# Minibinder design against gliding motility lipoprotein GldH

The target is gliding motility lipoprotein GldH from Bacteroidota.

Target sequence: MRNKHLLHLLFWSGSILMLASCDPGRVYEKNEPVSVDGWFYADTREFTVQIPDTSAAYNVFVNIRHTTDFDYSNLWLKLQTLLPDSTRLTDKVELSLADPDGTWHGNCLDGICYTTVLIRTNVHFPKAGYHTFSLTQDMRIDPLPHVLDVGVRIERVSP

Starting binder sequence: MDKVLRAYLDALDDPEDEPFKEAFLKVMEELLDEGYTTREAIIIAQEILKEEFPDFFSSPFGIKK

A model of the two together, with the target as the first chain:
């Protein structure tokens, strides 16, 4: 019995291109740990993100992983954005981590909370290419205790 | 100047902070001479100065939980 033609047909049908693209919403997400003593002013966390499309809108988030011993309902930070043309933009951003009643916004398990805070909505980047987001804590205490990780998440807005 | 110490002093941009900055630098000098790292010294210096500068430490930007 000759199986050459049947094996050839199976090989050809196995060449179907993957139709799946990357997650159309998520462009970037990364988290970095801070010191075991907390988040120092000097420990700026940097995140380099390739922005592919200036015609699309994006949502930008900051991720905070913290313990339930964190003393505040908010977290002020400085956000510096280095654009592909070397322009630096500097903003102060307030993260809300708890409701007024003290309930944590994040997902908490075993005394550790993970909070993803939307800081920019429906923004367009003026240039495509690599952008560096630099996060520095601005809470007037150094180190800021009970912070474990700091991160950035960027999503493309539909369509 | 040490990068960690510079970052600390740069965060204190209010003129009302100058008395604290003077005291802080004196304590930092002693701790660094004793062989503490700058990061260790910052933590220790703040603990030492809490009683002398209670208003400085009682009004961070944070909303107490």
């Amino acid at each position: 019995m000759r199986n050459k033609h049947l094996l050839h047909l199976l090989f050809w049908s196995g060449s179907i291109l993957m139709l799946a693209s990357c997650d159309p919403g998520r462009v970037y997400e990364k988290n970095e740990p801070v010191s075991v003593d907390g988040w120092f002013y000097a420990d700026t966390r940097e995140f380099t993100v390739q922005i592919p499309d200036t015609s699309a809108a994006y949502n930008v988030f900051v991720n905070i992983r913290h313990t339930t011993d964190f003393d505040y309902s908010n977290l002020w930070l400085k956000l510096q954005t280095l654009l592909p043309d070397s322009t630096r933009l500097t903003d102060k951003v307030e993260l809300s981590l708890a409701d007024p009643d003290g309930t944590w916004h994040g997902n908490c398990l075993d005394g550790i909370c993970y909070t993803t805070v939307l800081i920019r909505t429906n923004v367009h980047f003026p240039k495509a290419g690599y952008h560096t987001f630099s996060l520095t804590q601005d809470m007037r205490i150094d180190p800021l205790p009970h912070v474990l990780d700091v991160g950035v998440r960027i999503e493309r807005v539909s369509p | 100047m040490d990068k960690v110490l510079r970052a600390y002093l740069d965060a204190l941009d209010d003129p009302e902070d100058e008395p604290f900055k003077e005291a802080f630098l004196k304590v930092m000098e002693e701790l660094l001479d004793e062989g503490y790292t700058t990061r260790e010294a910052i933590i220790i210096a703040q603990e030492i100065l809490k009683e002398e500068f209670p208003d400085f430490f009682s009004s961070p930007f944070g909303i107490k939980k």

All structures and binding effects described here are predicted by computation, not measured in the laboratory.

## Helices 1 and 3 of the binder

Round 1 makes the swap Q46F in helix 3, and predicted affinity falls far below that of the starting design, the initial reference. The binder's Q46 forms a hydrogen bond to the backbone of target D142. A phenylalanine side chain cannot make that bond, which may explain why the variant has no reliably modelled pose.

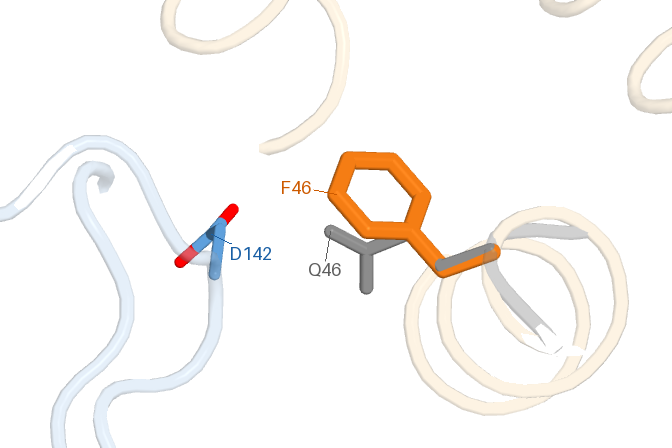
Q46F laid onto the reference pose near target D142, with the old side chain in gray, the new one in orange and the target in blue. In every panel, a dashed line is a polar contact in that particular model; only those that persist from model to model count as bonds in the text.

In round 2, A11L in helix 1 is predicted to impair binding severely. The binder's A11 rests against target Y41, whereas the leucine variant cannot be placed with confidence. The site plausibly has room for a methyl group and little more.

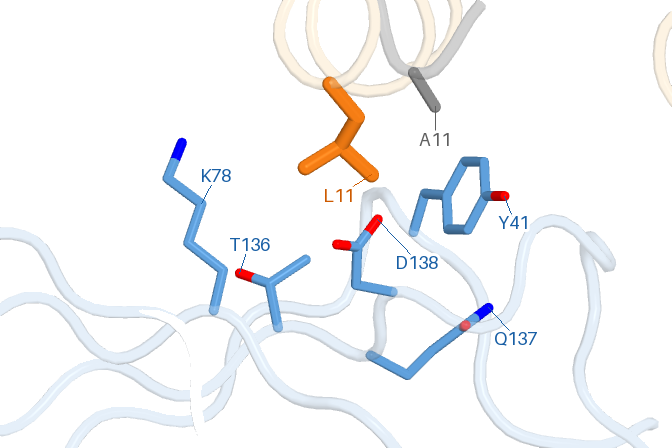
A11L with target Y41, K78, T136, Q137 and D138.

Round 3 tests Q46L, which ranks far lower than the reference. Leucine is closer to glutamine in size than phenylalanine is, yet the pose is again uncertain. This suggests that the hydrogen bond to the backbone of target D142 matters more than simply filling the space.

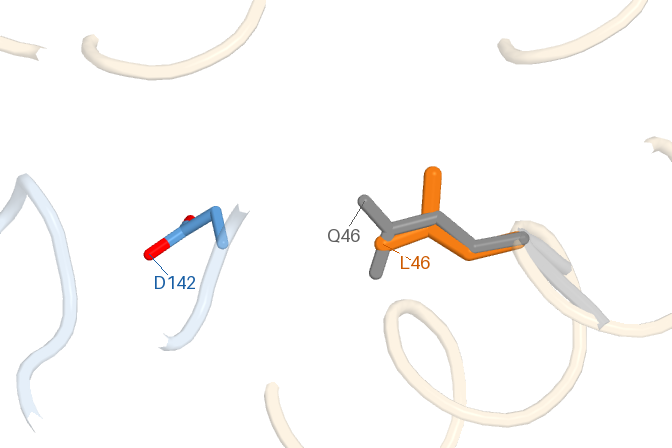
Q46L overlaid on the reference pose beside target D142.

The round 4 swap, I42K in helix 3, is expected to reduce affinity greatly. The binder's I42 lies against target D142, and although lysine might seem a natural partner for aspartate, no dependable complex emerges. A branched hydrophobic side chain may be needed here to shape the surface or support the binder's fold.

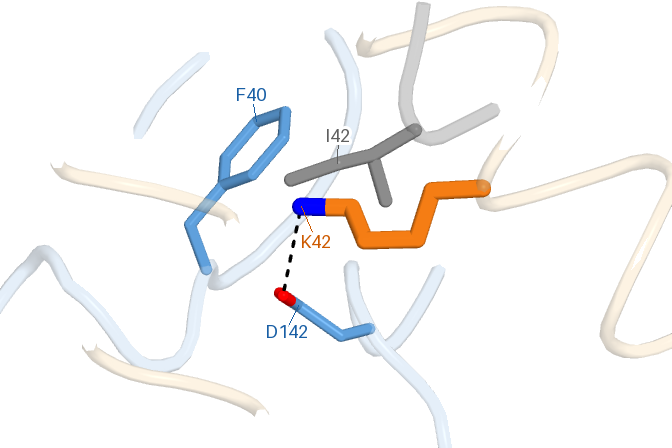
I42K with target F40 and D142.

In round 5, T38S outperforms the reference in silico and is carried forward. Neither threonine nor serine at this helix 3 position makes a lasting contact with the target. The swap removes a methyl group and keeps the hydroxyl, but the contacts do not explain the gain.

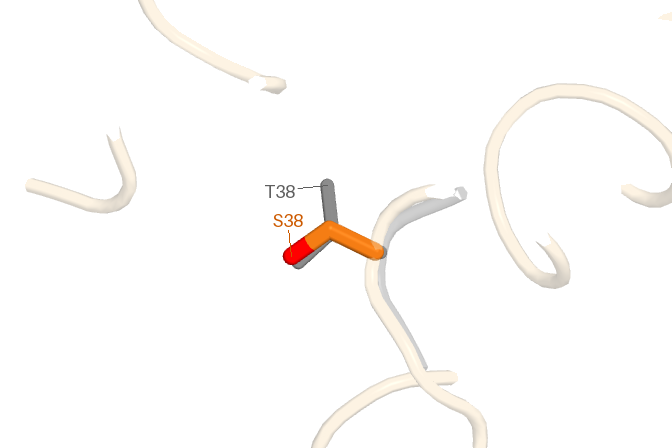
T38S, with no target residue near enough to be drawn.

## Helix 4, the tail and their neighbours at the interface

Round 6 combines D55E/P60R/F61R, and predicted affinity increases. In the reference, the binder's P60 touches target I141, while its F61 lies against target D138, M139 and R140 and shares a backbone hydrogen bond with M139. Afterwards, R60 forms a salt bridge with target D138 and a hydrogen bond to its backbone, rests against target W76 and R140, and bonds through its own backbone to target N74. R61 meets target Y72, and E55 in helix 4, like D55, has no persistent contact.

The binder also gains hydrogen bonds from S59 to target R140 and from the G62 backbone to target N74, which binder I63 releases. Arginine plausibly suits position 60 because it can lie along an aromatic ring while pairing with an acid, offsetting the nearby positive charges of target K92 and R140. This round cannot apportion credit, and all three swaps enter the reference.

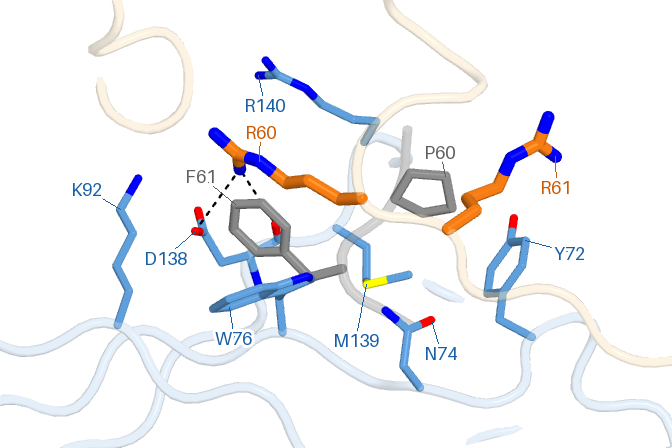
P60R and F61R, with the old binder laid onto the new pose, among target Y72, N74, W76, K92, D138, M139 and R140.

Round 7 introduces V4A/Y8A/R61K, which ranks lower. Binder position 4 only grazes target A42 with either residue, but A8 gives up most of the packing of Y8 against target Y41 and D142. The pose shifts, and K61 takes up contacts with target N74, W76 and D138 in place of the R61 contact with Y72. The binder's D13 also loses its salt bridges to target K78 and K92. Losing the aromatic ring is a plausible cause, though no swap is isolated here.

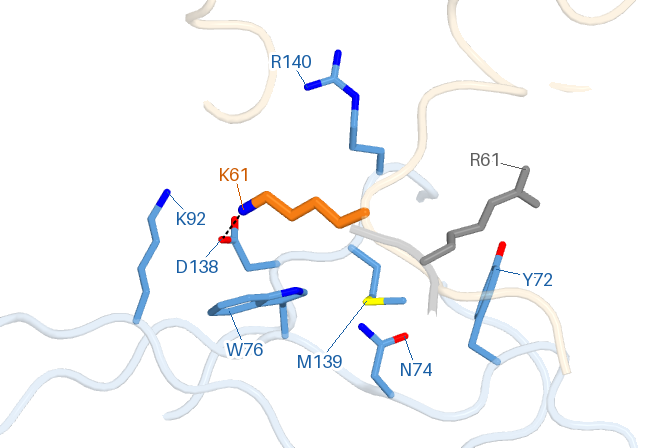
R61K with target residues including Y72, N74, W76, K92 and D138.

With S59N in round 8, predicted affinity decreases. The serine in helix 4 hydrogen-bonds to target R140, which asparagine scarcely contacts. The binder's R61 also takes over from R60 at target N74 and W76, suggesting that S59 helps to position the tail.

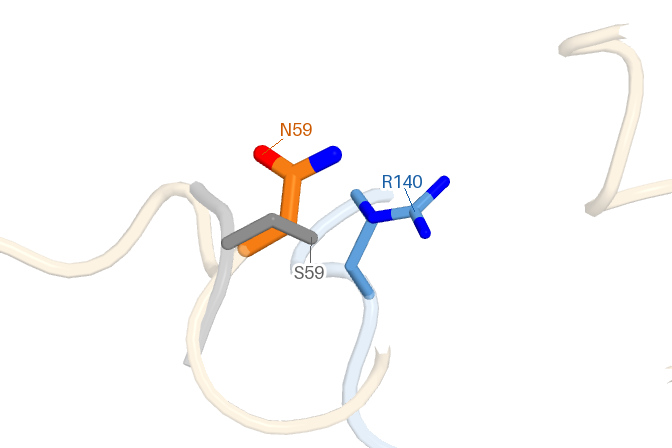
S59N beside target R140, with the old binder superimposed on the new pose.

Round 9 applies E55D, reversing one swap from round 6, and underperforms in silico. Neither residue contacts the target consistently, yet the binder's R60 loses target N74 and W76, and its D13 loses the salt bridge to target K78. Glutamate therefore appears to contribute in this background, perhaps because it favors a helix more than aspartate does and steadies the segment before the tail.

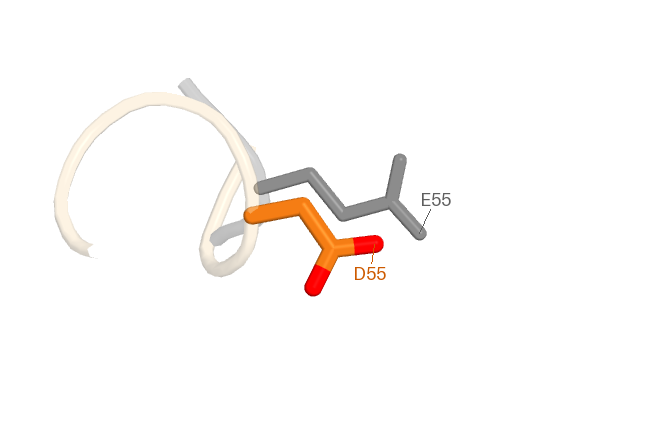
E55D, with no target residue within drawing distance.

In round 10, Y8D in helix 1 is expected to reduce affinity. Aspartate still touches target Y41 and D142, as tyrosine does, but it replaces a broad ring with a negative charge close to D142. The salt bridges from binder D13 and the hydrogen bond from binder S59 disappear. Repulsion and a smaller packing surface probably outweigh new contacts by the binder's V4 and I43.

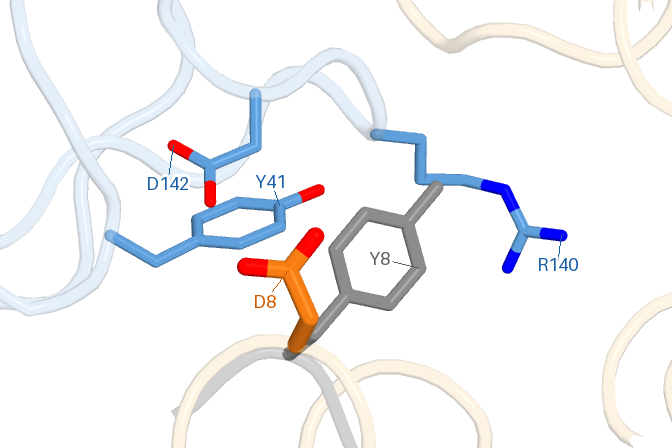
Y8D with target Y41, R140 and D142.

Round 11 brings together Y8W/S59K/I63T and is predicted to impair binding. W8 keeps the tyrosine's contacts with target Y41 and D142 and adds R140 and I141. K59 loses the serine's bond to target R140, while T63 retains a backbone bond to target S73 and adds one to N74. The pose shifts, with binder D13 leaving target K78 and K92 for R140. Either the larger ring or a lysine placed near an arginine could be responsible, and the three effects cannot be separated.

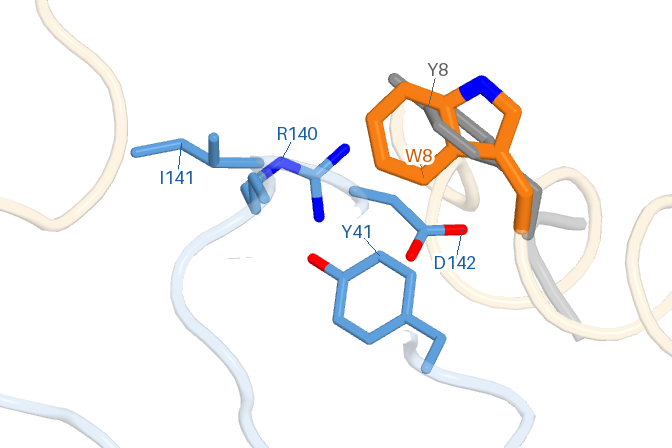
Y8W with target Y41, R140, I141 and D142.

K65H, at the binder's C terminus, ranks lower in round 12. K65 shares a backbone hydrogen bond with target P100. Histidine instead bonds to the backbones of target D71 and G102 and nestles against Y72 and W104. Meanwhile the binder's S59 loses target R140 and its R60 loses target N74 and W76, so a closer fit at the tip seems to cost more valuable contacts earlier in the chain.

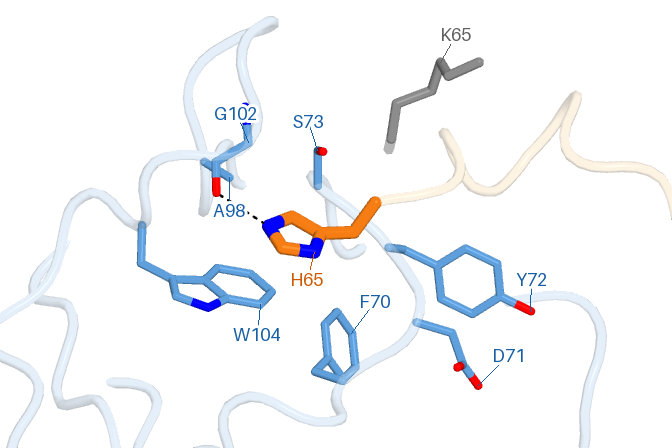
K65H, with the old binder laid onto the new pose, near target residues including D71, Y72, G102 and W104.

## The target's R140–D142 loop and the surrounding surface

Round 13 tests S59D, and predicted affinity decreases. The hydrogen bond to target R140 becomes a salt bridge, and the binder's K65 gains a backbone bond with target D71. These apparently favorable contacts do not account for the result. One possibility is that removing water from a carboxylate costs more than the ion pair returns.

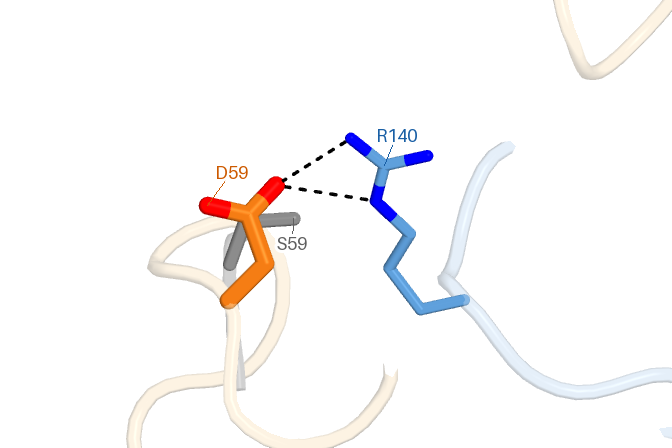
S59D next to target R140.

In round 14, D17K/S59E/K65D underperforms by a wide margin in silico. D17 in helix 2 forms a salt bridge with target R140, and K17 puts a like charge there instead. E59 makes its own salt bridge to R140 in place of the serine's hydrogen bond. D65 loses the backbone bond to target P100 and only brushes that loop, and both salt bridges from binder D13 vanish. The charge reversal at position 17 is a likely contributor, but it is not tested alone.

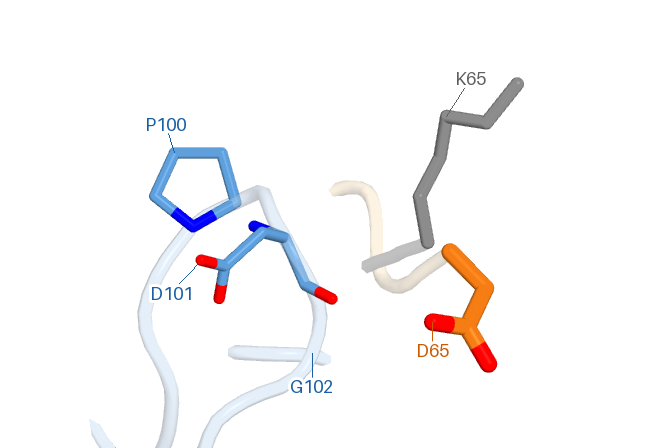
K65D with target P100, D101 and G102.

The round 15 swap, F56M in helix 4, is predicted to impair binding strongly. Phenylalanine sits against target R140, whereas methionine makes only marginal contact. The binder also loses the S59 bond to R140, the Q46 contact with target I141 and the R60 contact with target W76. A flat, rigid ring may hold the target's arginine in place in a way that a flexible chain cannot.

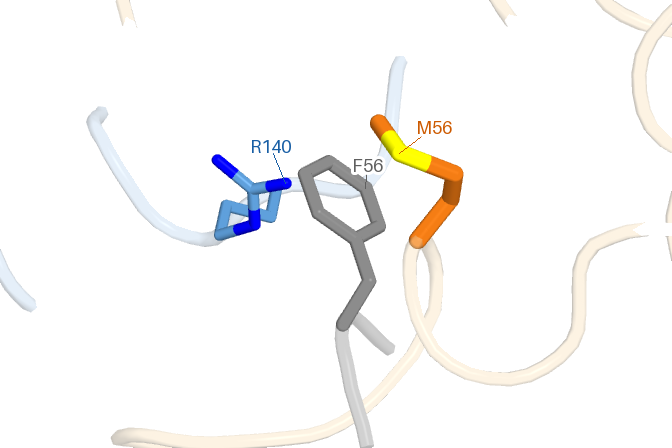
F56M beside target R140.

Round 16 makes the swap Q46R, which ranks far lower. In this reference, Q46 touches target I141 as well as bonding to the backbone of D142. Arginine can donate hydrogen bonds and complements the aspartate's charge, yet it yields no trustworthy pose. Together with rounds 1 and 3, this suggests that the site needs both the size and the polar amide of glutamine.

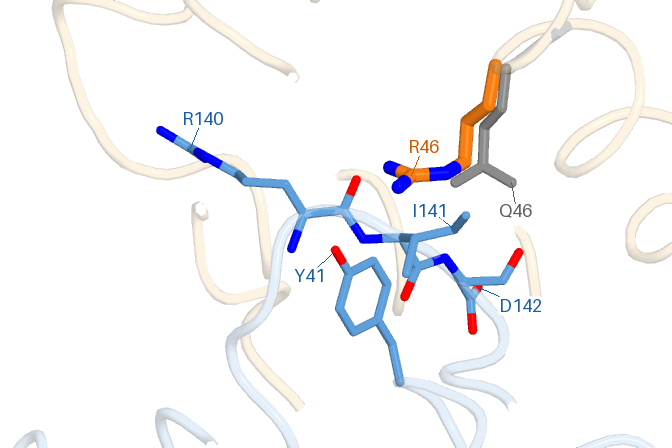
Q46R placed on the reference pose with target Y41, R140, I141 and D142.

In round 17, S59L is expected to reduce affinity. Leucine lies against target R140 but cannot form the serine's hydrogen bond, and contacts elsewhere are unchanged. Since amide, acidic and hydrophobic replacements each rank lower as single swaps, a small hydroxyl appears to fit best among the residues tried.

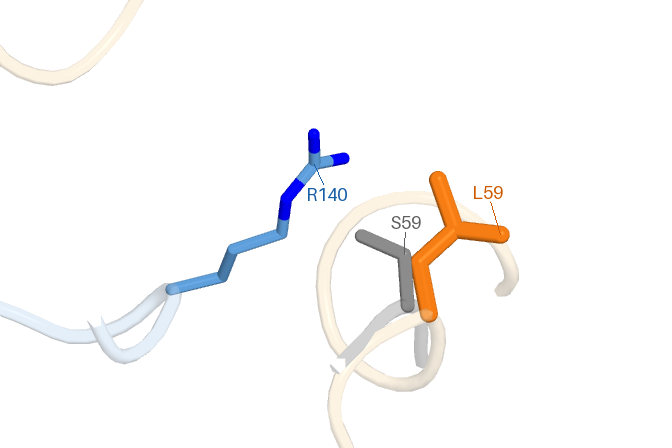
S59L with target R140.

Round 18 tests V4A alone, which is predicted to improve binding and is carried forward. The binder's V4 only skims target A42, and alanine makes no sustained contact, so the contacts offer no clear reason. Alanine's greater preference for a helix may stabilize helix 1. The result also suggests that the decline in round 7 comes from Y8A, R61K or the combination of swaps.

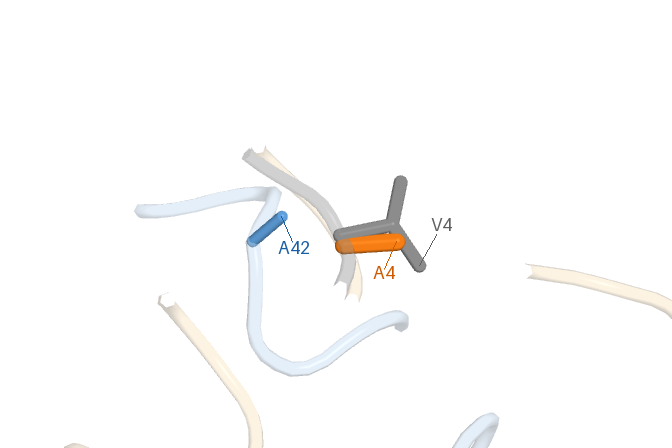
V4A near target A42.

## The whole interface

The best design overall is the round 18 variant, which carries V4A/T38S/D55E/P60R/F61R. It ranks far higher than the starting design, and its interface is predicted with confidence.

Final binder sequence: MDKALRAYLDALDDPEDEPFKEAFLKVMEELLDEGYTSREAIIIAQEILKEEFPEFFSSRRGIKK

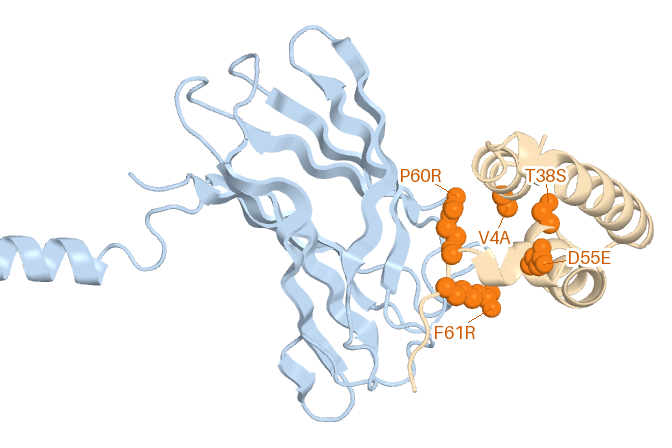
The final complex, with the target in pale blue, the binder in pale orange and the side chains that differ from the start as orange spheres.

The predictions favor a binder that surrounds the target's R140–D142 loop and covers the nearby Y41. Target R140 is met by an acid at binder position 17, an aromatic ring at 56 and a small hydroxyl at 59, while glutamine at 46 bonds to the backbone of target D142. Against target Y41, the preferred binder residues are alanine at 11 and tyrosine at 8. Isoleucine at binder position 42 is strongly preferred to lysine.

In the tail, the favored arrangement places the binder's R60 against target W76 and D138 and its R61 on target Y72, with the following backbone bonded to target S73 and N74. The binder's D13 pairs with target K78 and K92. It is never swapped, but many lower-ranking variants lose these bridges. Away from direct contact, the predictions favor alanine at binder position 4, serine at 38 and glutamate at 55.

The binder changes predicted to cost most are replacing Q46, enlarging A11, putting lysine at 42 and removing the ring at 56, along with the combination that reverses the charge at 17. An acid at position 8 and every tested replacement of S59 are also disfavored. An extra salt bridge or more packing at the tip of the tail does not by itself raise predicted affinity, and the predictions favor keeping the contacts around target R140 intact.